Mutational analysis of a minibinder against a DUF6699 domain-containing protein

The binder covered a surface of a DUF6699 domain-containing protein from Physalacriaceae, formed by strands near the target's C-terminus, the loops around them and short helical segments. All structures and outcomes described here, and so every conclusion about binding, came from computation rather than experiment.

Target sequence: MPNAAPHPIIAYRIDNSHLNDSRYQAGSAPSACRLHWDMFKDPEYSAYDTSASDSNGKYQYIALARAVDRRLRFIIITCGAFPESWGPIHVENTHNHSVTIHNVLQSIYRYLRVPLTYAEQATLSPKQREMMMRTLFAHPGTASTLNRGHYLGGNHYFGGLTPSLKFTDTYILTLRRSGQAQARG

Starting binder, 63 residues: MKLNLKNYEQAGDKVLIEVLDEDGFPVLAVQVTAKKFQELKEDPKKYAAFAKKVEAAIEKINQ

The predicted pose of the binder on its target:
């Protein structure tokens, strides 16, 4: 059985059968992802739906929507950028209800705020460590020490979810550089 | 930017490929047919042409 589609606000996909012309990338929305969110920041105070009016796009109006088009209590999110040792992002509704957009965004946020262990830091190349330290210092409100989020460097904006073809109830996270590209108007 | 032709998902005739930016971060997931995927692996000119179209689409989306 194919995975359920993500809610349109958090979905990202391009129907690639027609990548030969510009209308192909339009998929379900004009932008790659309707949600604007810097994943370094608490989604309750920073995430919004770019396709809605100012008040209707606020987190409180989108947070309780079902995250995928099926009543699931659990989903898994993966990202090809992450080291295998970190494992996937596990998303569940703590009240045994269907997974909501809130559950998804909070799970990603918490996952990225996990500090790197001493052992994990020791495996970083000098170039990786330098990039992560630059990111830490460029975003002083994120943490006092290196966390998983700093691994993303400048690609710390939410890019959208795509259903895995291979793994049940599993969704692939894509990333975005800078929120300026999301601000279309 | 480049297509991740070594780490992909396949289910029947569908292949899901990550598109990586210059730093190796996945900025798009693109679905192609298995036939198209094989063409991209075997023919550098077809790869280059497809990669250009994907890059242009991402730039247009991000404008």
């Amino acid at each position: 059985m194919p995975n359920a589609a993500p809610h349109p606000i958090i979905a990202y996909r391009i129907d690639n059968s027609h990548l030969n012309d510009s209308r192909y990338q339009a998929g379900s929305a004009p932008s790659a992802c309707r949600l604007h969110w810097d994943m370094f920041k608490d989604p309750e105070y920073s995430a919004y739906d770019t396709s809605a009016s100012d008040s209707n796009g606020k987190y409180q109006y989108i947070a309780l929507a079902r995250a995928v088009d099926r009543r699931l209590r659990f989903i898994i999110i993966t990202c090809g950028a992450f080291p295998e040792s970190w494992g996937p992002i596990h998303v569940e509704n703590t009240h045994n209800h269907s997974v909501t957009i809130h559950n998804v965004l909070q799970s990603i946020y918490r996952y990225l705020r996990v500090p790197l262990t001493y052992a994990e830091q020791a495996t970083l190349s000098p170039k990786q460590r330098e990039m992560m330290m630059r990111t830490l210092f460029a975003h002083p409100g994120t943490a006092s020490t290196l966390n998983r989020g700093h691994y993303l460097g400048g690609n710390h904006y939410f890019g959208g979810l795509t259903p895995s073809l291979k793994f049940t109830d599993t969704y692939i996270l894509t990333l975005r550089r800078s929120g300026q590209a999301q601000a279309r108007g | 930017m480049k297509l991740n032709l070594k780490n992909y998902e396949q289910a029947g005739d569908k292949v899901l490929i990550e598109v990586l930016d210059e730093d190796g971060f996945p900025v798009l997931a693109v679905q192609v047919t298995a036939k198209k995927f094989q063409e991209l692996k075997e023919d550098p000119k077809k790869y280059a042409a497809f990669a250009k179209k994907v890059e242009a689409a991402i730039e247009k989306i991000n404008q």

In the starting model, the binder's first two strands lay against the target segment from Thr162 to Lys166. A binder loop carrying Asp21, Asp23, Phe25 and Pro26 met the target around Asn155, Leu175 and Arg177. The third strand and second helix reached the target's N-terminal region, including Tyr12, Ile14 and Leu19. Each variant was built on the running best, initially this design, and compared with it.

The first variant, V27W with Q31H, was predicted to be strongly deleterious. Both positions lay on the third strand and had only grazed the target, Val27 near target Thr174 and Leu175. No reliable binding pose emerged. Tryptophan may have been too large for the site, but its effect could not be separated from that of histidine.

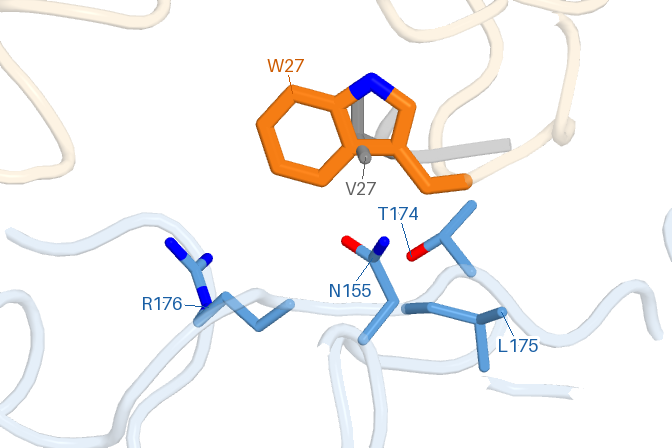
V27W laid onto the earlier design's pose near target Asn155, Thr174, Leu175 and Arg176, with the old side chain gray, the new one orange and target residues blue. The close-ups each come from a single predicted structure, whose polar contacts are dashed; the discussion ignores those that don't recur across predictions.

Together, L28S, F50Y and A57V were predicted to be beneficial. On the third strand, Leu28 had rested against target Tyr12 and Ile14; serine gave up Ile14 but hydrogen-bonded to Tyr12. In the second helix, Tyr50 preserved the contact with target Leu19, and the larger Val57 engaged that leucine where alanine had scarcely reached. The polar bond and the fuller hydrophobic contact were both plausible contributors. All three mutations were carried forward.

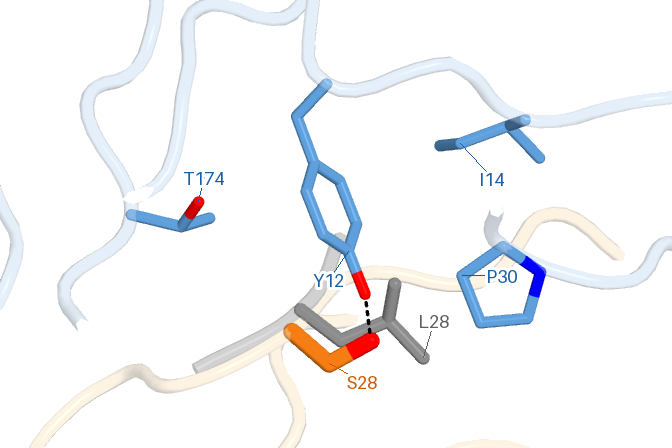
L28S with target Tyr12, Ile14, Pro30 and Thr174.

Pairing P26V with the reversion S28L was predicted to be strongly deleterious, and the complex could not be modelled reliably. Binder Pro26 had sat against target Gly80, Ala81 and Leu175, with a main-chain hydrogen bond to Leu175. Leucine at position 28 had been compatible with the starting pose, which cast suspicion on the loss of proline without establishing it as the cause.

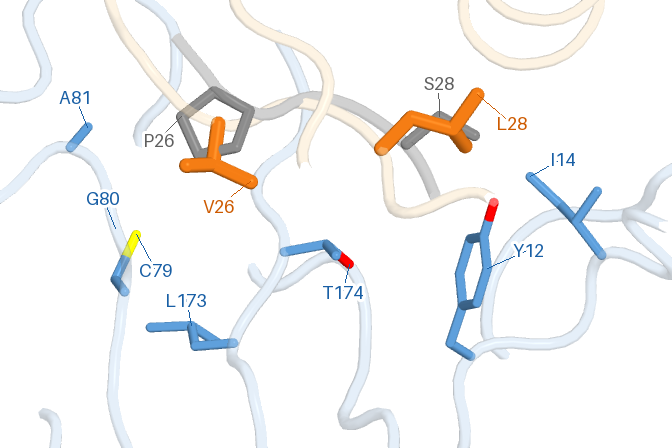
P26V and S28L with target Tyr12, Ile14, Gly80, Ala81 and Thr174.

F25N with S28F was predicted to be highly deleterious. The ring of binder Phe25 had occupied a largely nonpolar patch of target Ala81, Leu152, Asn155 and Leu175, which the small, polar asparagine only skimmed. Phe28 regained target Ile14 but could not hydrogen-bond to Tyr12. Either loss might have been responsible.

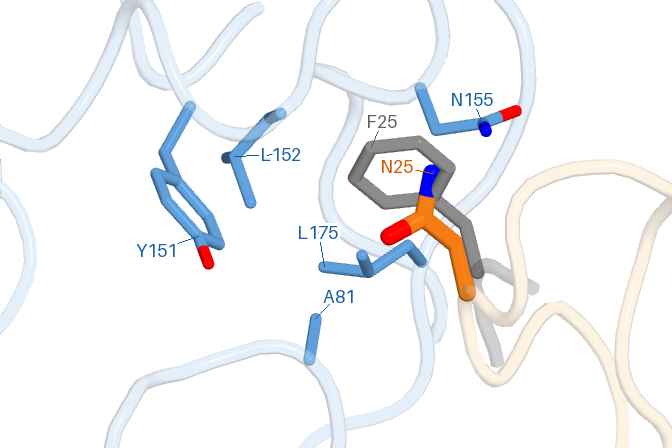
F25N with target Ala81, Tyr151, Leu152, Asn155 and Leu175.

The single mutation A29N was predicted to be beneficial. Alanine on the third strand had made little contact, whereas asparagine hydrogen-bonded to target Thr162 and Thr174. An amide can both donate and accept hydrogen bonds, which probably suited these hydroxyl-bearing residues. Elsewhere, binder Lys53 gained a bond to the main chain of target Leu19, and binder Asn62 lost its bond to target Arg176. This variant became the running best.

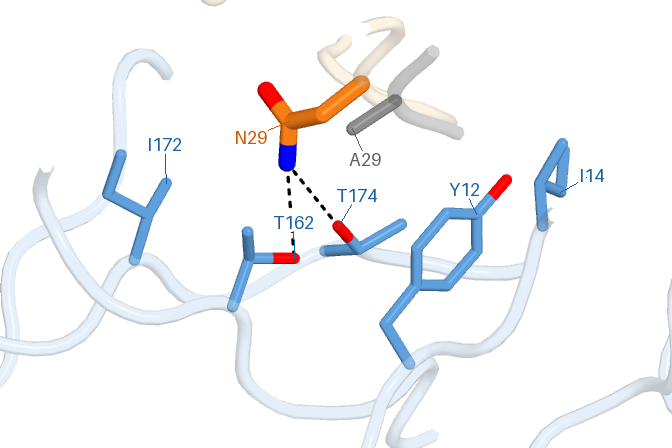
A29N with target Tyr12, Thr162, Ile172 and Thr174.

For E9Y with S28W, the predicted effect was strongly deleterious. Glu9, on the first strand, had hydrogen-bonded to target Ser164 and the main chain of Leu165 while lying against Lys166. Bulky rings replaced both this residue and the small Ser28, perhaps crowding two polar sites, and no dependable pose remained.

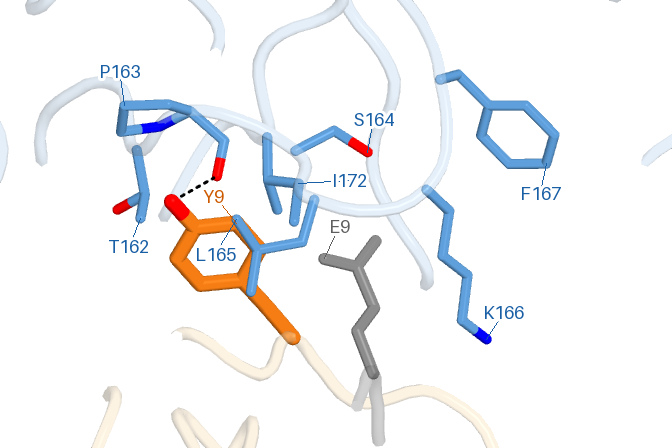
E9Y with target Ser164, Leu165, Lys166 and Phe167.

The combination of F25V, Q31L and N62W was predicted to be severely deleterious. Val25 no longer reached target Leu152. Leu31 met target Leu165 and formed a main-chain bond with Asn16, while Trp62, at the end of the second helix, spread over target Tyr12, Cys33, Gly159 and Arg176. These additions were accompanied by losses, including the salt bridge from binder Asp23 to target Arg177, so new contacts were no guarantee of improvement.

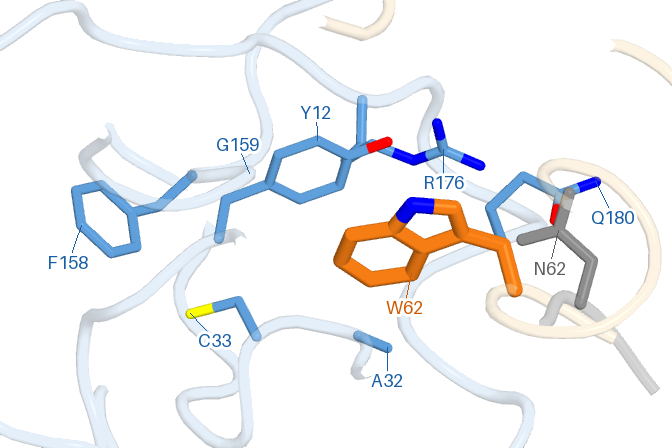
N62W with target Tyr12, Cys33, Gly159 and Arg176.

E9L alone was predicted to be strongly deleterious. Leucine is fairly close to glutamate in size but cannot reproduce its side-chain hydrogen bonds to target Ser164 and Leu165. No credible pose was obtained, suggesting that this polar contact helped anchor the binder.

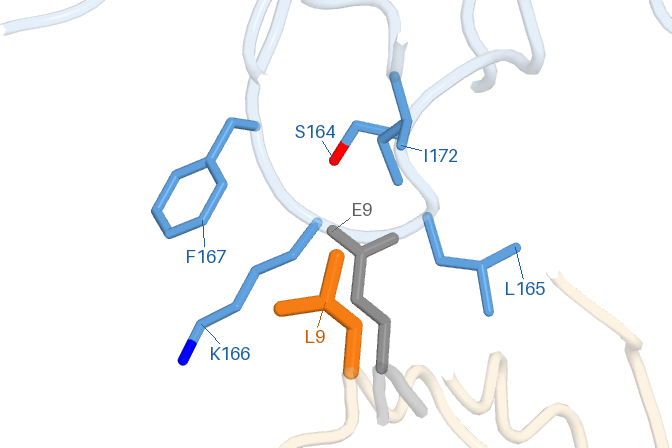
E9L with target Ser164, Leu165, Lys166 and Phe167.

Introducing E9Q, L16Q and N29Q together was predicted to be deleterious. Gln9 retained the bonds to target Ser164 and Leu165. On the second strand, Gln16 exchanged leucine's contact with target Thr162 for bonds to the main chain of Pro163 and Leu165. Gln29 touched target Thr162 and Ile172 but lost the threonine hydrogen bonds, possibly because its extra methylene displaced the amide.

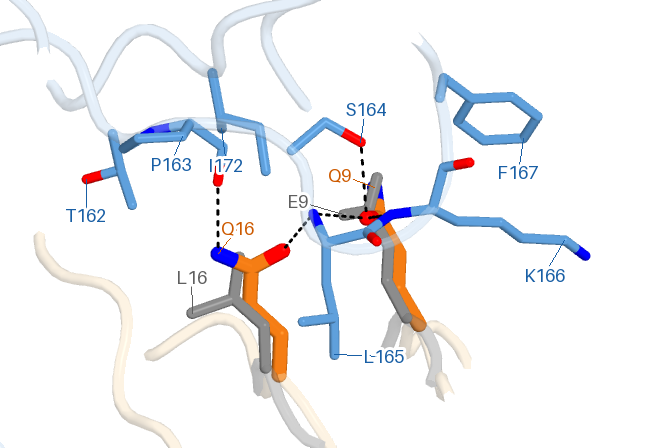
E9Q and L16Q with target Thr162, Pro163, Ser164, Leu165 and Lys166.

A variant bearing P26V and S28Q was predicted to be highly deleterious. Gln28 still hydrogen-bonded to target Tyr12 and also reached the main chain of Leu175. Val26, however, touched only target Gly80 and lost proline's main-chain bond to Leu175. Proline's rigid ring may have held the loop in position for that bond.

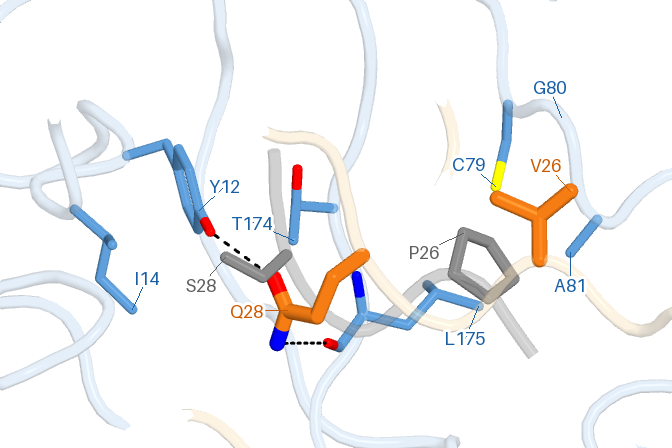
P26V and S28Q with target Tyr12, Gly80, Ala81 and Leu175.

A11F, S28A and Q31Y were jointly predicted to be strongly deleterious. On the first strand, Phe11 made less contact with target Leu165 than alanine had, despite its size. Ala28 lacked the hydroxyl that had bonded to target Tyr12. Tyr31 gained contacts with target Asn16, Thr162 and Leu165, which apparently did not compensate.

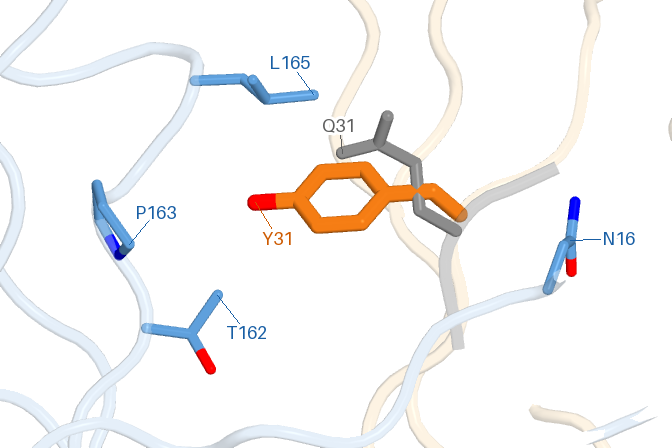
Q31Y with target Asn16, Thr162, Pro163 and Leu165.

N4D with V27I was predicted to be beneficial. Loop position 4 had no persistent target contact in either form, and Ile27 brushed the same target residues as valine, so direct contacts did not explain the gain. Nearby, binder Asp21 took over the salt bridge to target Arg177 from Asp23, binder Phe25 regained target Ala81, and binder Asn29 settled against target Tyr12, consistent with a small adjustment of the pose. Both mutations entered the running best.

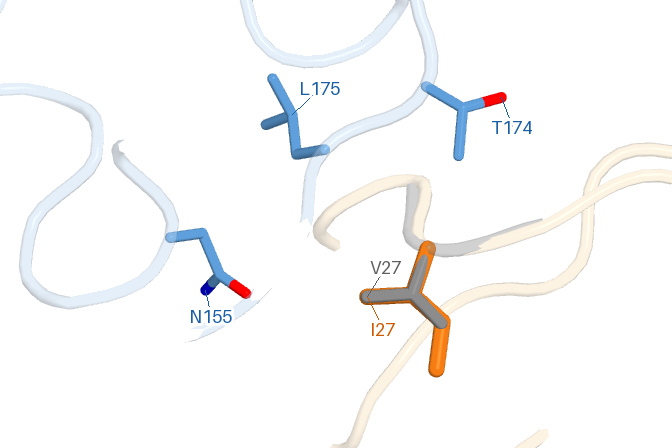
V27I with target Asn155, Thr174 and Leu175.

The mutation K14L was predicted to be neutral. On the second strand, leucine made firmer contact with target Leu165 than lysine had, while binder Leu16 shifted from target Thr162 to Ile172. The added hydrophobic contact brought no evident net gain, and Lys14 was retained.

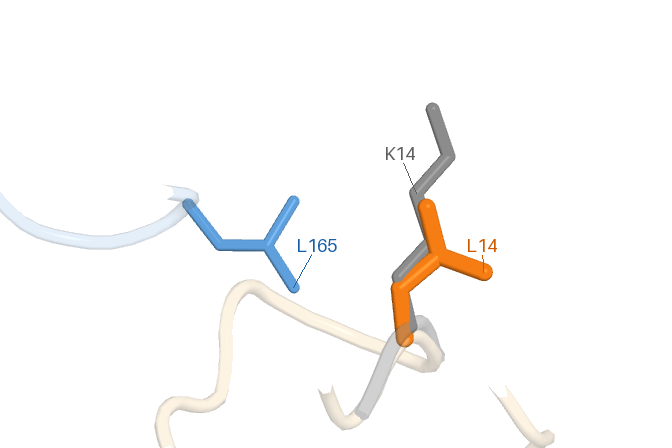
K14L with target Leu165.

On its own, E9Q was predicted to be neutral. Glutamine reproduced the contacts of glutamate with target Ser164, Leu165 and Lys166, suggesting that reach and hydrogen bonding mattered more than charge. This also pointed to L16Q, N29Q or both as the source of the earlier triple-glutamine penalty. Glu9 stayed in place.

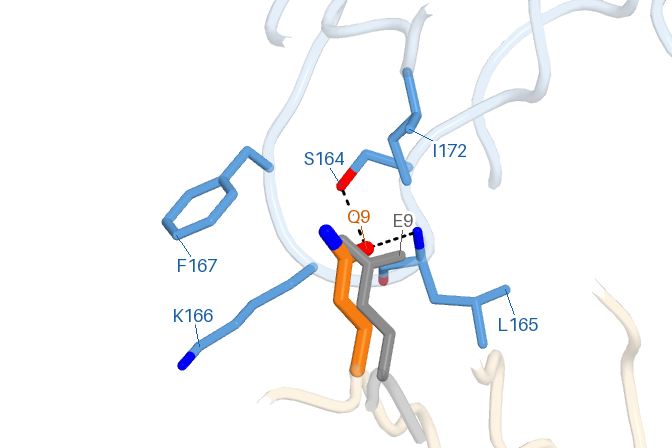
E9Q with target Ser164, Leu165, Lys166 and Phe167.

Combining E9S with D21W was predicted to be severely deleterious. Ser9, although polar, was presumably too short to bond to target Ser164 and Leu165, and touched only Lys166. Trp21 kept a hydrogen bond to target Asn155 and lay against Arg177, but could not form a salt bridge. The main-chain bond to target Leu175 also moved from binder Pro26 to Ile27.

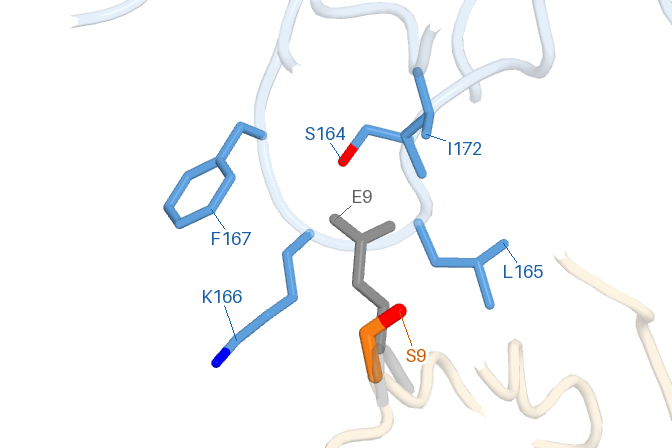
E9S with target Ser164, Leu165, Lys166 and Phe167.

The predicted effect of D21Y with I61R was strongly deleterious. Tyr21 touched target Asn155 and Arg177 without either of aspartate's polar interactions. In the second helix, Arg61 lost isoleucine's contacts with target Ile14 and Ser31 and bonded to the main chain of Leu175. It also lay against target Arg176, where like charges may have repelled.

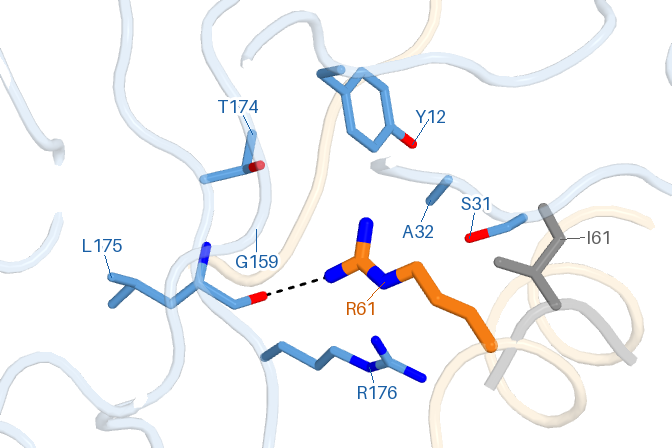
I61R with target Ser31, Ala32, Leu175 and Arg176.

P26K with Q31M was predicted to be highly deleterious. Lys26 bonded to the main chain of target Leu173 but lost proline's interactions with Leu175, and binder Asp21 lost its bond to target Asn155. Met31 added contact with target Leu165. Disturbance of the loop again offered a plausible explanation, although the mutations were not separated.

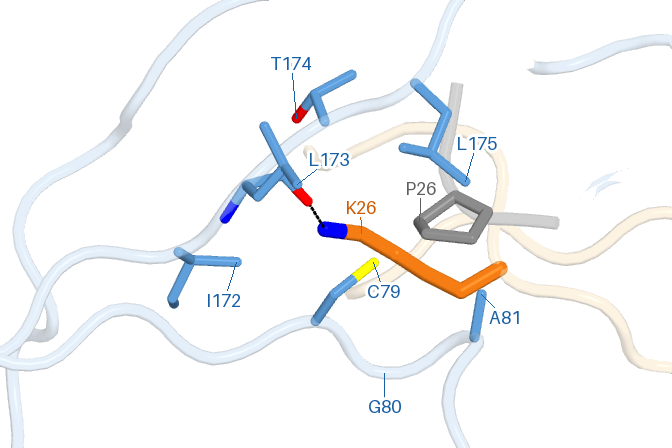
P26K with target Gly80, Ala81, Leu173 and Leu175.

The best design overall carried N4D, V27I, L28S, A29N, F50Y and A57V. It was predicted to be a large improvement on the start, and its interface was modelled with confidence.

Final binder: MKLDLKNYEQAGDKVLIEVLDEDGFPISNVQVTAKKFQELKEDPKKYAAYAKKVEAVIEKINQ

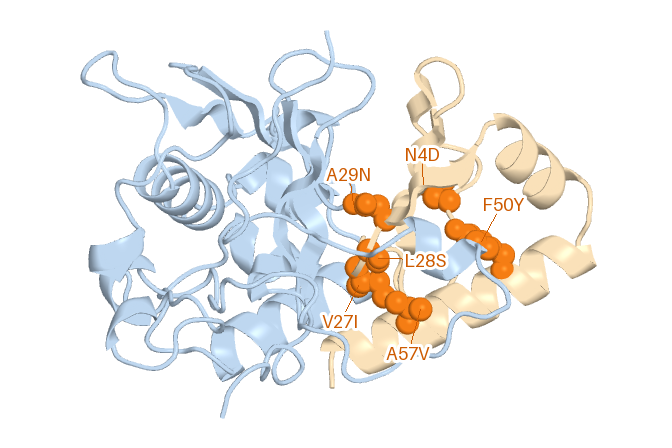
The whole final complex, with the target pale blue, the binder pale orange and side chains that differ from the start as orange spheres.

Overall, the predictions favored polar side chains of suitable length at several sites. The clearest evidence, from single mutations, supported glutamate or glutamine at binder position 9, facing target Ser164 and Leu165, and asparagine at position 29, between target Thr162 and Thr174. Combined mutations more tentatively supported Ser28 against target Tyr12 and Asp21 against target Asn155 and Arg177.

The favored design also placed an aromatic ring at position 25 against target Leu152 and Leu175, proline at position 26 with its main chain bonded to target Leu175, and leucine at position 16 beside target Leu165. Binder Tyr50, Val54, Val57 and Ile61 presented a largely nonpolar helical face to target Ile14, Leu19 and Ala32. The predictions argued against a hydrophobic or short side chain at position 9 and, with individual effects unresolved, against replacing Pro26, shrinking Phe25, placing arginine at position 61, or introducing bulky rings at positions 21, 27 and 28.